# A minibinder against an anti-sigma factor antagonist

The surface covered by this binder lies on an anti-sigma factor antagonist from Anaerolineae, possibly one domain of a larger protein. It is built from helices and adjoining loops, with aliphatic, aromatic and charged side chains side by side. All structures and outcomes here were computed, and none has been tested at the bench.

Target sequence: MAAKHPEVKLRYQADIAIIDLQGEINASADEILKPAYVEAVATNPKAVLLNMTDVEYITSTGMAILVELLAQAYQANRPLAACGLSSHYQEVFQIIRMTDYMQIFADEASALSKL

Starting binder, 92 residues: NKKEELKKKAKEYREFTDKLEKERKALGGSGDIYNDYVDKIAEYIMFAFIYEKTAENYEALEKEGLANLDYEKPTEEERKKILDFLMKEVFK

Predicted starting complex, target first:
Amino acid sequence: MAAKHPEVKLRYQADIAIIDLQGEINASADEILKPAYVEAVATNPKAVLLNMTDVEYITSTGMAILVELLAQAYQANRPLAACGLSSHYQEVFQIIRMTDYMQIFADEASALSKL
Amino acid sequence: NKKEELKKKAKEYREFTDKLEKERKALGGSGDIYNDYVDKIAEYIMFAFIYEKTAENYEALEKEGLANLDYEKPTEEERKKILDFLMKEVFK
Repeated sequence: MAAKHPEVKLRYQADIAIIDLQGEINASADEILKPAYVEAVATNPKAVLLNMTDVEYITSTGMAILVELLAQAYQANRPLAACGLSSHYQEVFQIIRMTDYMQIFADEASALSKL
Repeated sequence: NKKEELKKKAKEYREFTDKLEKERKALGGSGDIYNDYVDKIAEYIMFAFIYEKTAENYEALEKEGLANLDYEKPTEEERKKILDFLMKEVFK
């Protein structure tokens, strides 16, 4: 089975940088997501939103990369939020306590209204 | 050495986690069996995270008396201290 790479698209809506993710978040996210985050914060947005609506799978390495990104955002005093997570990953994020450190929204519209 | 042993443990639990996620996805359901998979997946993600961050921060954890604990079977007090310290170092 061919390896799935995350695809990343950077957008802006109002003072929020939106990173659209799709596919599998895995070890390759270091080469794709982290540079996208660096580009996103270069405009000094008030928050960064990970749109995970089209994310099919998150590997354990992908989870670690997401935690590291959250730490970078937190230390820079920049909110990092997510939307569109499946119910499975919402439960995983809750159990590992990522939700103590980032806001999770049902969809992009709700995230943009509340950030 | 101790850092390399911790890194090896982290890698093992990442591999266990990925296997469990594939099994859970193939199961495709809900209920007690699905919940058991979700609980175990989250547990292994935490083990992998703790082992890796302990390896990366070994000297700081050693100064706090947190470096030679059984991270898979800590007391409740130990678990809280380890998580609080690691999250503070990661999110600092």

Each mutant was compared with the parent, the best design up to that point. Mutated residues always belong to the binder, and their partners to the target. The starting binder had no reliably modelled pose, so its contacts were unknown.

## Proline in place of Lys22, isoleucine of Val38, lysine of Met46, aspartate of Glu52

Lys22 sat in the first helix, the others in the second. Predicted binding was reduced, and the pose remained uncertain. Proline lacks the backbone hydrogen that a helix needs, which may have contributed.

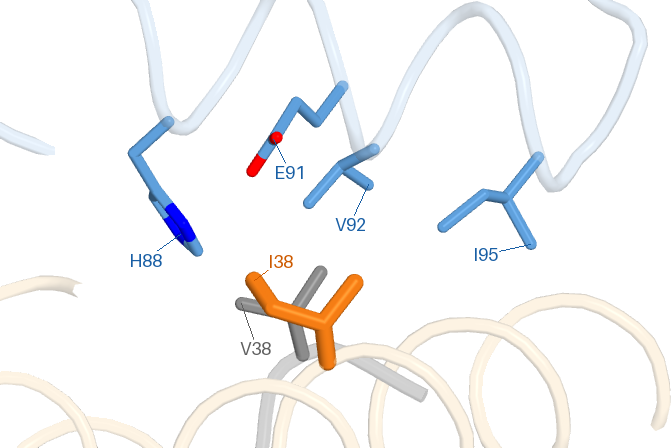
Isoleucine in place of Val38 near target His88 and Ile95, with the old side chain gray, the new orange and the target blue. Throughout, dashed lines are the polar contacts of just the one model drawn; the text follows the consensus of the predictions, so the two can differ.

## Isoleucine in place of Glu21, glutamine of Tyr34, aspartate of Glu52, tyrosine of Lys92

These positions spanned the first two helices and the chain's tip, with no established partners. The mutant showed reduced predicted binding. Neither model was reliable enough to say why.

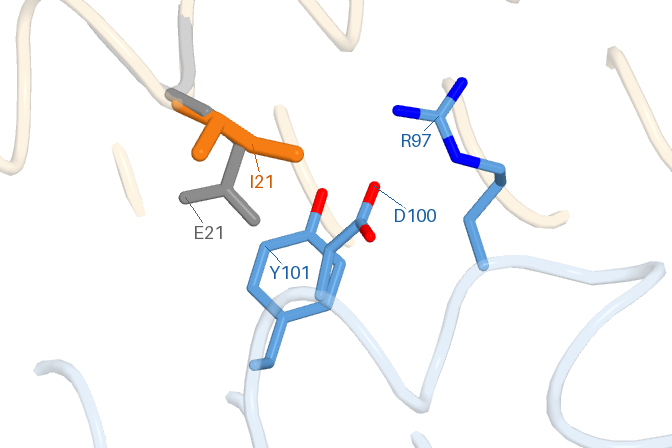
Isoleucine in place of Glu21 near target Arg97 and Tyr101, with the old binder superimposed on the new pose.

## Lysine in place of Thr17, proline of Ile45, phenylalanine of Met46, methionine of Phe49

Apart from Thr17 in the first helix, these were hydrophobic residues of the second. Together the mutations reduced predicted binding, and no clear pose emerged. A mid-helix proline was again a possible cause.

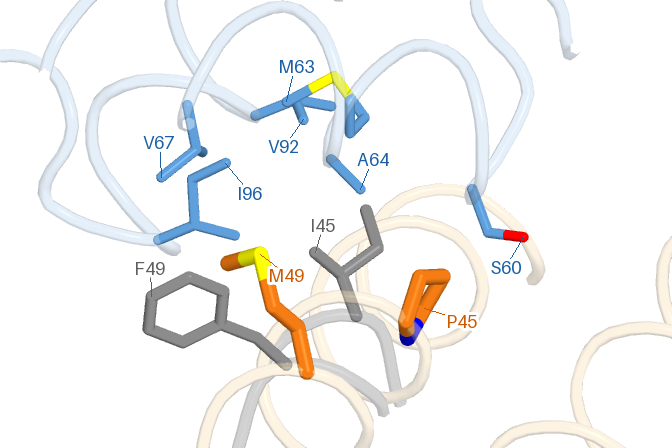
Methionine in place of Phe49 and proline in place of Ile45, near target Met63, Val67 and Ile96.

## Leucine in place of Thr17, proline of Glu21, valine of Ala42, tyrosine of Phe91

This set touched the first, second and fourth helices. Binding was predicted to be reduced, with placement still doubtful. Proline and branched valine both suit helices less well than the residues they replaced.

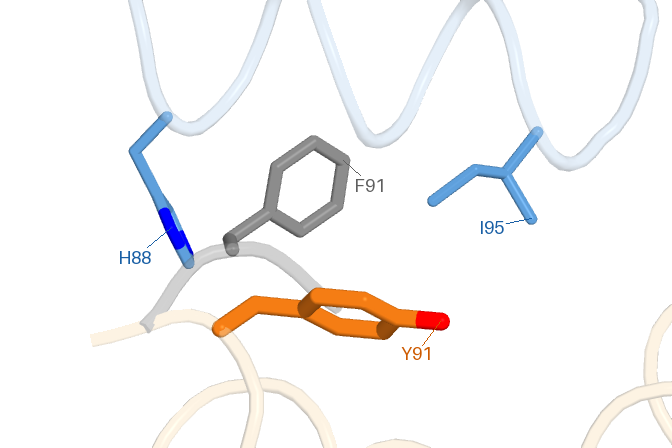
Tyrosine in place of Phe91 near target His88 and Ile95, with the old binder overlaid on the new pose.

## Lysine in place of Arg24, leucine of Val38, alanine of Val90, glutamate of Phe91

Conservative swaps in the first two helices accompanied the removal of hydrophobic bulk from the fourth. The result was reduced predicted binding, with no dependable contacts to account for it.

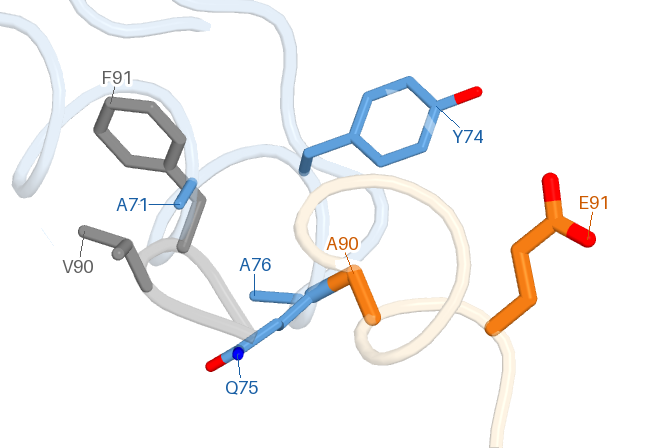
Glutamate in place of Phe91 and alanine in place of Val90 near target Tyr74 and Gln75, with the old binder overlaid on the new pose.

## Leucine in place of Glu21, lysine of Phe91

The first helix lost a charge and the fourth gained one. Predicted binding was reduced and the pose unresolved, so the starting design remained the parent.

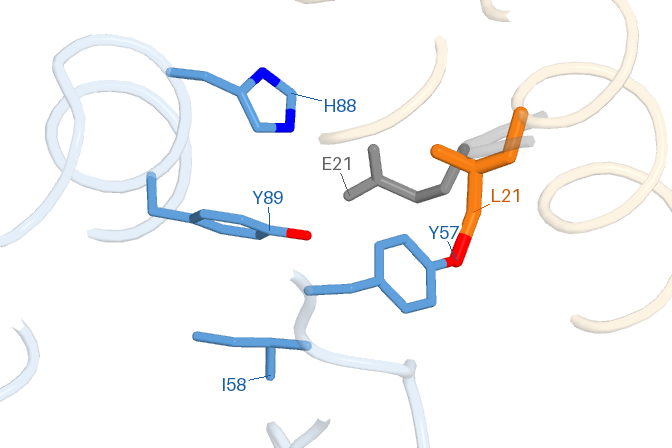
Leucine in place of Glu21, near target Tyr57 and His88.

## Glycine in place of Ala42, leucine of Pro74

Ala42 lay in the second helix and Pro74 in a loop, neither with known partners. Predicted binding was greatly improved, a credible pose appeared, and this mutant became the parent.

Gly42 grazed target Ile95 and Ile96, while Leu74 made no persistent contact. Removing a methyl group may have let the helix approach those isoleucines, or the loop change may have helped indirectly. The two effects could not be separated.

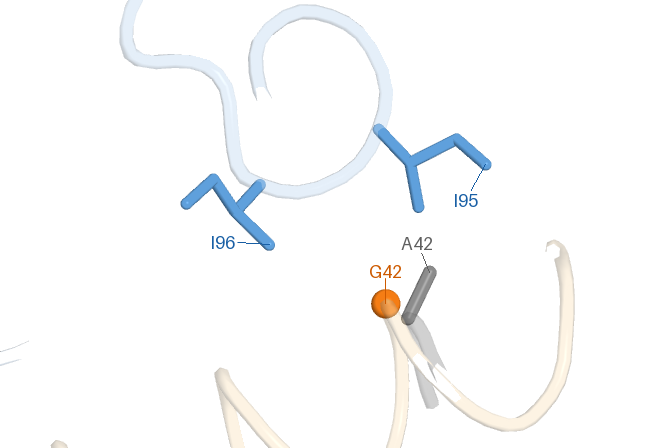
Glycine in place of Ala42, beside target Ile95 and Ile96.

## Histidine in place of Thr17, threonine of Glu21, tryptophan of Lys80, tyrosine of Asp84

In the parent, Thr17 rested on target Ser60, and Glu21 lay against Tyr57 and His88, hydrogen bonding to the latter. Lys80 touched Arg97, and Asp84 hydrogen bonded to Tyr101.

Predicted binding was sharply reduced, and the pose became unreliable. Disturbing polar contacts on both the first and fourth helices was a plausible cause.

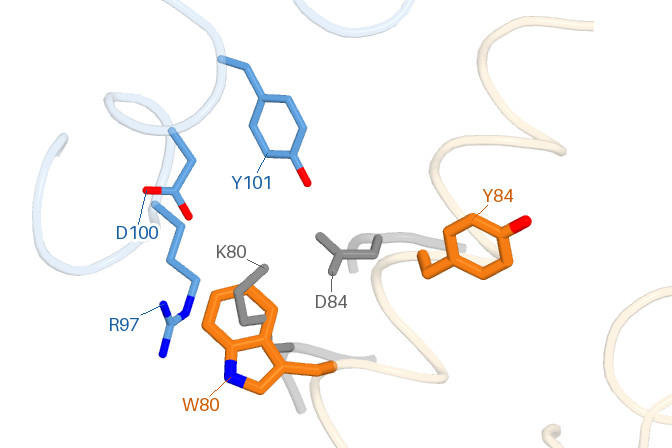
Tryptophan in place of Lys80 and tyrosine in place of Asp84 near target Arg97 and Tyr101, overlaid on the parent's pose.

## Threonine in place of Ser30, arginine of Met46, phenylalanine of Tyr51, alanine of Leu61

Met46, in the second helix, packed against target Ile96. Ser30 in a loop, Tyr51 in the second helix and Leu61 in the third had no lasting partners. This combination greatly improved predicted binding and was carried forward.

The pose shifted, with Arg46 lying against target Ile95 and the other new residues staying off the interface. Binder Asp18 and Lys22 gained backbone hydrogen bonds with Tyr57, and Lys25 packed against it. Meanwhile, binder Tyr34 lost its hydrogen bond to His88, Val38 left Ile95, and Lys53 left Glu68. Better seating of the first helix may explain the gain, though no single mutation could be credited.

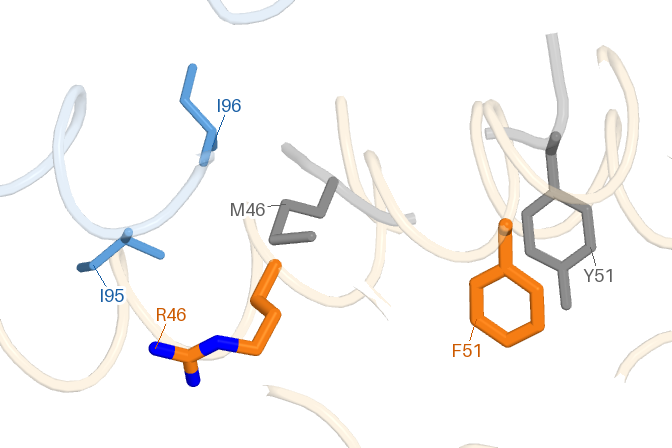
Arginine in place of Met46 and phenylalanine in place of Tyr51, with target Ile95 and Ile96.

## Alanine in place of Val38, arginine of Lys80, lysine of Met87, isoleucine of Lys92

Val38 touched target His88, Lys80 brushed Arg97, Met87 packed against Val67 and Arg97, and Lys92 had a backbone hydrogen bond with Gln75. A large reduction in predicted binding followed, leaving no trustworthy pose. Lysine at 87 would put a positive charge between a hydrophobic valine and a like-charged arginine, probably a poor match.

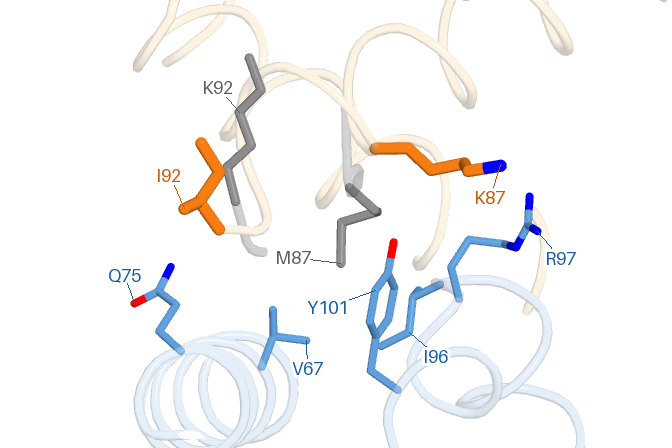
Lysine in place of Met87 and isoleucine in place of Lys92 near target Val67, Gln75 and Arg97, overlaid on the parent's pose.

## Leucine in place of Lys25, tyrosine of Gly42, tyrosine of Leu83, tryptophan of Phe91

Lys25 lay on target Tyr57, while Gly42 and Leu83 skimmed the region around Ile95. Phe91 nestled among Val67, Leu70, Ala71, Tyr74 and Tyr101. Predicted binding was greatly reduced, and the pose was lost. The larger aromatic side chains may have crowded the interface.

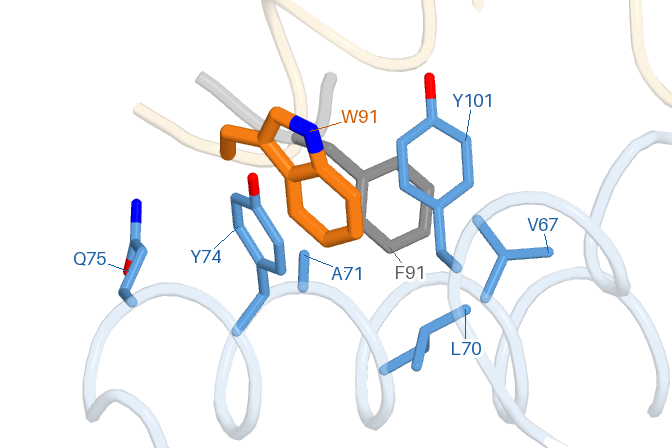
Tryptophan in place of Phe91, among target Val67, Leu70, Tyr74 and Tyr101.

## Alanine in place of Asp18, arginine of Glu21, lysine of Arg46, glutamate of Lys80

Asp18 touched target Thr59 and hydrogen bonded with Tyr57 and Ser60. Glu21 bonded to His88, Arg46 lay on Ile95, and Lys80 brushed Arg97. These mutations strongly reduced predicted binding and left the placement uncertain. Alanine cannot make side-chain hydrogen bonds, so the link to Ser60 probably suffered.

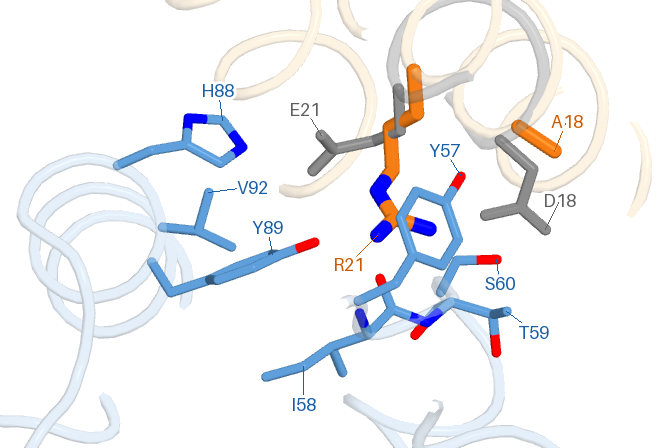
Arginine in place of Glu21 and alanine in place of Asp18 near target Tyr57, Ser60 and His88, overlaid on the parent's pose.

## Glutamate in place of Lys25, glutamine of Glu78

Lys25 packed against target Tyr57, whereas Glu78, in the fourth helix, had no regular partner. Predicted binding was much reduced, with no dependable pose. Lysine's long, positively tipped chain suits an aromatic ring, and glutamate might also be repelled by nearby target Glu56.

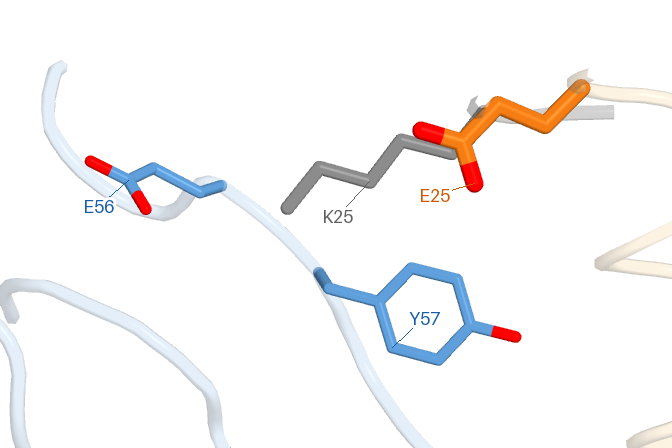
Glutamate in place of Lys25, near target Glu56 and Tyr57.

## Aspartate in place of Glu21, isoleucine of Lys25, glutamine of Phe49, isoleucine of Leu83

Glu21 and Lys25 shared target Tyr57, and Leu83 lightly touched Ile95 through Arg97. Phe49 covered Met63, Ala64, Val67 and Ile96. The mutant had far reduced predicted binding and no settled pose. Polar glutamine would cover that hydrophobic patch poorly, and the shorter aspartate might not reach His88.

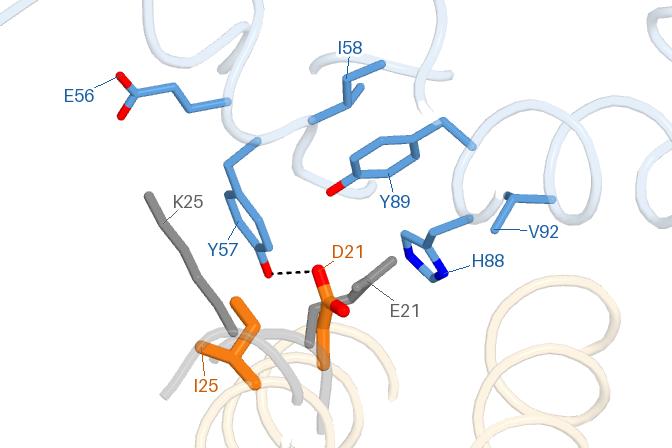
Aspartate in place of Glu21 and isoleucine in place of Lys25, near target Tyr57 and His88.

## Arginine in place of Glu21, glutamine of Arg46

Glu21 hydrogen bonded to target His88, and Arg46 leaned on Ile95. Predicted binding was heavily reduced, and the pose again became doubtful. Arginine cannot accept a side-chain hydrogen bond as glutamate does, although both mutants carrying it also lacked Arg46.

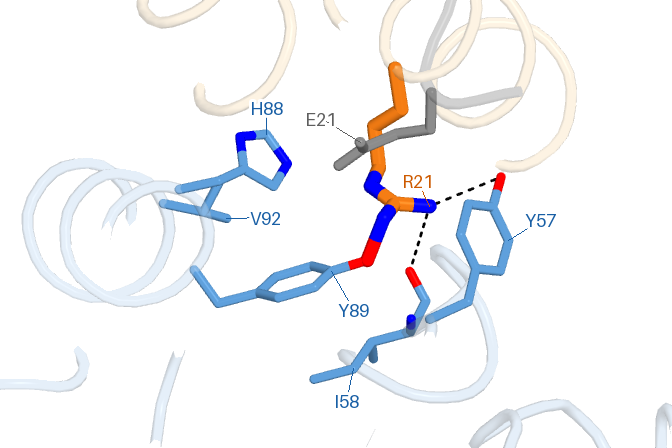
Arginine in place of Glu21, near target Tyr57 and His88.

## Serine in place of Asp18, tyrosine of Phe49

Asp18 bonded to both the side chain and backbone of target Ser60, while Phe49 sat on the patch around Met63. The pair greatly reduced predicted binding, and no firm pose survived. Serine may be too short for those bonds, and tyrosine's hydroxyl may be costly to bury.

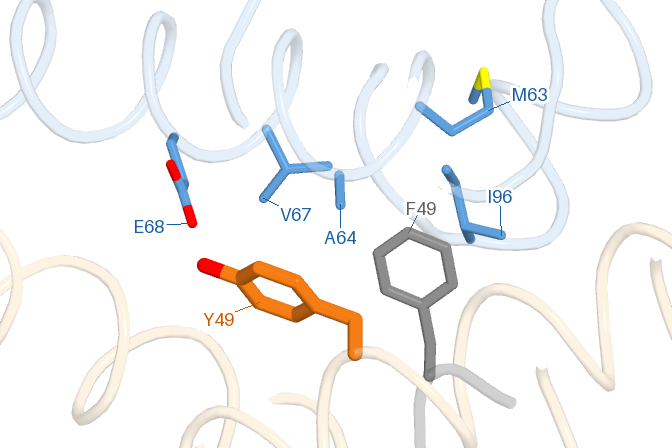
Tyrosine in place of Phe49, near target Met63, Val67 and Ile96.

## Glycine in place of Ala55, glutamate of Lys81

Neither Ala55 in the second helix nor Lys81 in the fourth made sustained contact with the target. Predicted binding was greatly reduced, and the pose was no longer reliable. Contacts did not explain this, but glycine could have loosened the binder's own helix.

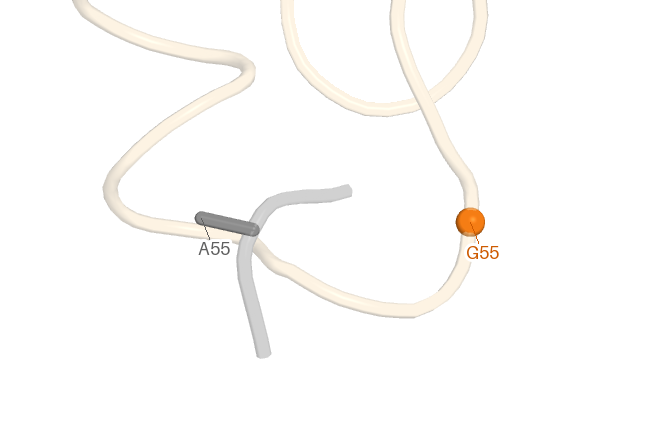
Glycine in place of Ala55, overlaid on the parent's pose, with no target residue close enough to draw.

## Serine in place of Asp18, tyrosine of Asp84

Asp18 engaged target Ser60. Asp84 formed a salt bridge with Arg97, despite lying near the like-charged Asp100. The outcome was a steep reduction in predicted binding and an uncertain pose. Each carboxylate had a hydrogen-bond donor to pair with, so either loss could have mattered.

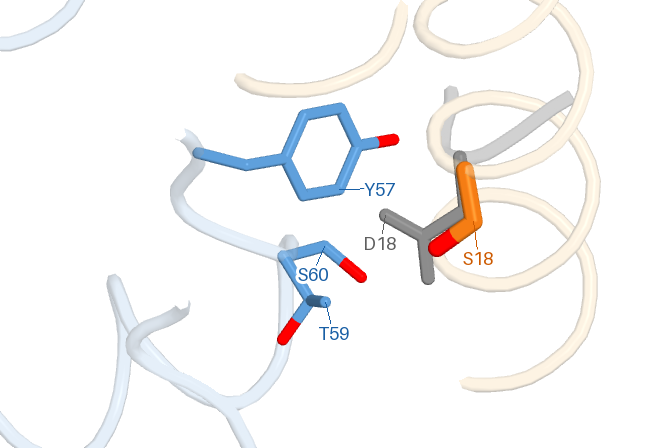
Serine in place of Asp18 near target Thr59 and Ser60, overlaid on the parent's pose.

## Glutamine in place of Glu21, valine of Lys25, lysine of Gly42, tryptophan of Phe49

Glu21 touched target Tyr57 and His88, Lys25 lay on Tyr57, Gly42 grazed Ile95, and Phe49 covered the Met63 patch. Predicted binding was greatly reduced, although a pose persisted.

Gln21 kept the His88 hydrogen bond and Tyr57 contact. Lys42 packed against target Glu91 and Ile95, forming a salt bridge with the glutamate, and binder Met87 reached Tyr101. However, Val25 left Tyr57, and Trp49 held only Val67 and Ile96. Binder Lys22 also lost its bond with Tyr57, while Arg24 and Ile41 lost interactions with His88. The new salt bridge apparently could not offset this wider loosening.

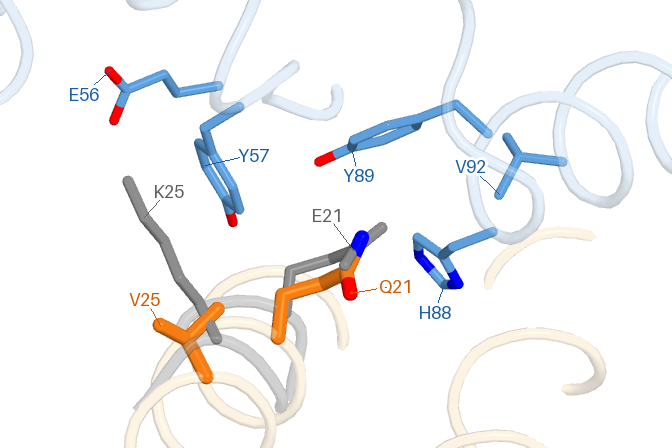
Glutamine in place of Glu21 and valine in place of Lys25, near target Tyr57 and His88.

## What the predictions favor

The best design combined Gly42 and Leu74 with Thr30, Arg46, Phe51 and Ala61. Its predicted binding was greatly improved over the start, with a confidently modelled interface.

Final binder sequence: NKKEELKKKAKEYREFTDKLEKERKALGGTGDIYNDYVDKIGEYIRFAFIFEKTAENYEAAEKEGLANLDYEKLTEEERKKILDFLMKEVFK

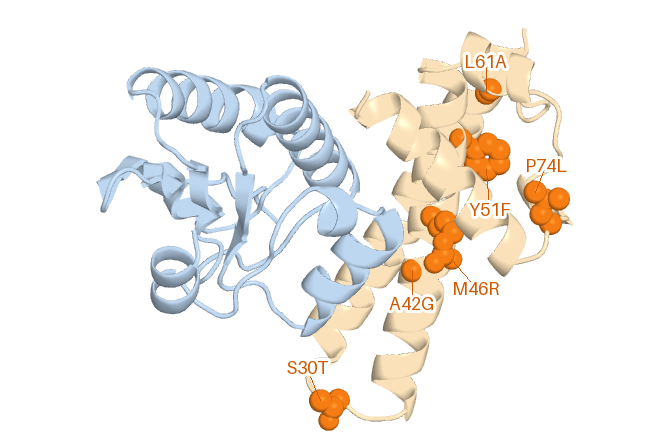
The final complex, with the target pale blue, the binder pale orange and side chains that differ from the start as orange spheres.

Because mutations always came in groups, preferences at single positions remain inferences. The predictions favor a hydrophobic center, with binder Ile45 on target Met63, Val92 and Ile96, Phe49 on the Met63 patch, Met87 on Val67, and Phe91 beside Leu70 and Tyr74. Near target Ile95, they favor a minimal residue at binder position 42 and arginine's long chain at 46.

Around that center, they favor polar groups of suitable reach: binder Asp18 for target Ser60, Glu21 and Arg24 for His88, Lys25 along Tyr57, and Asp84 for Arg97. They argue against shortening these side chains or reversing their charges, against enlarging the phenylalanines or making them polar, and against prolines within helices.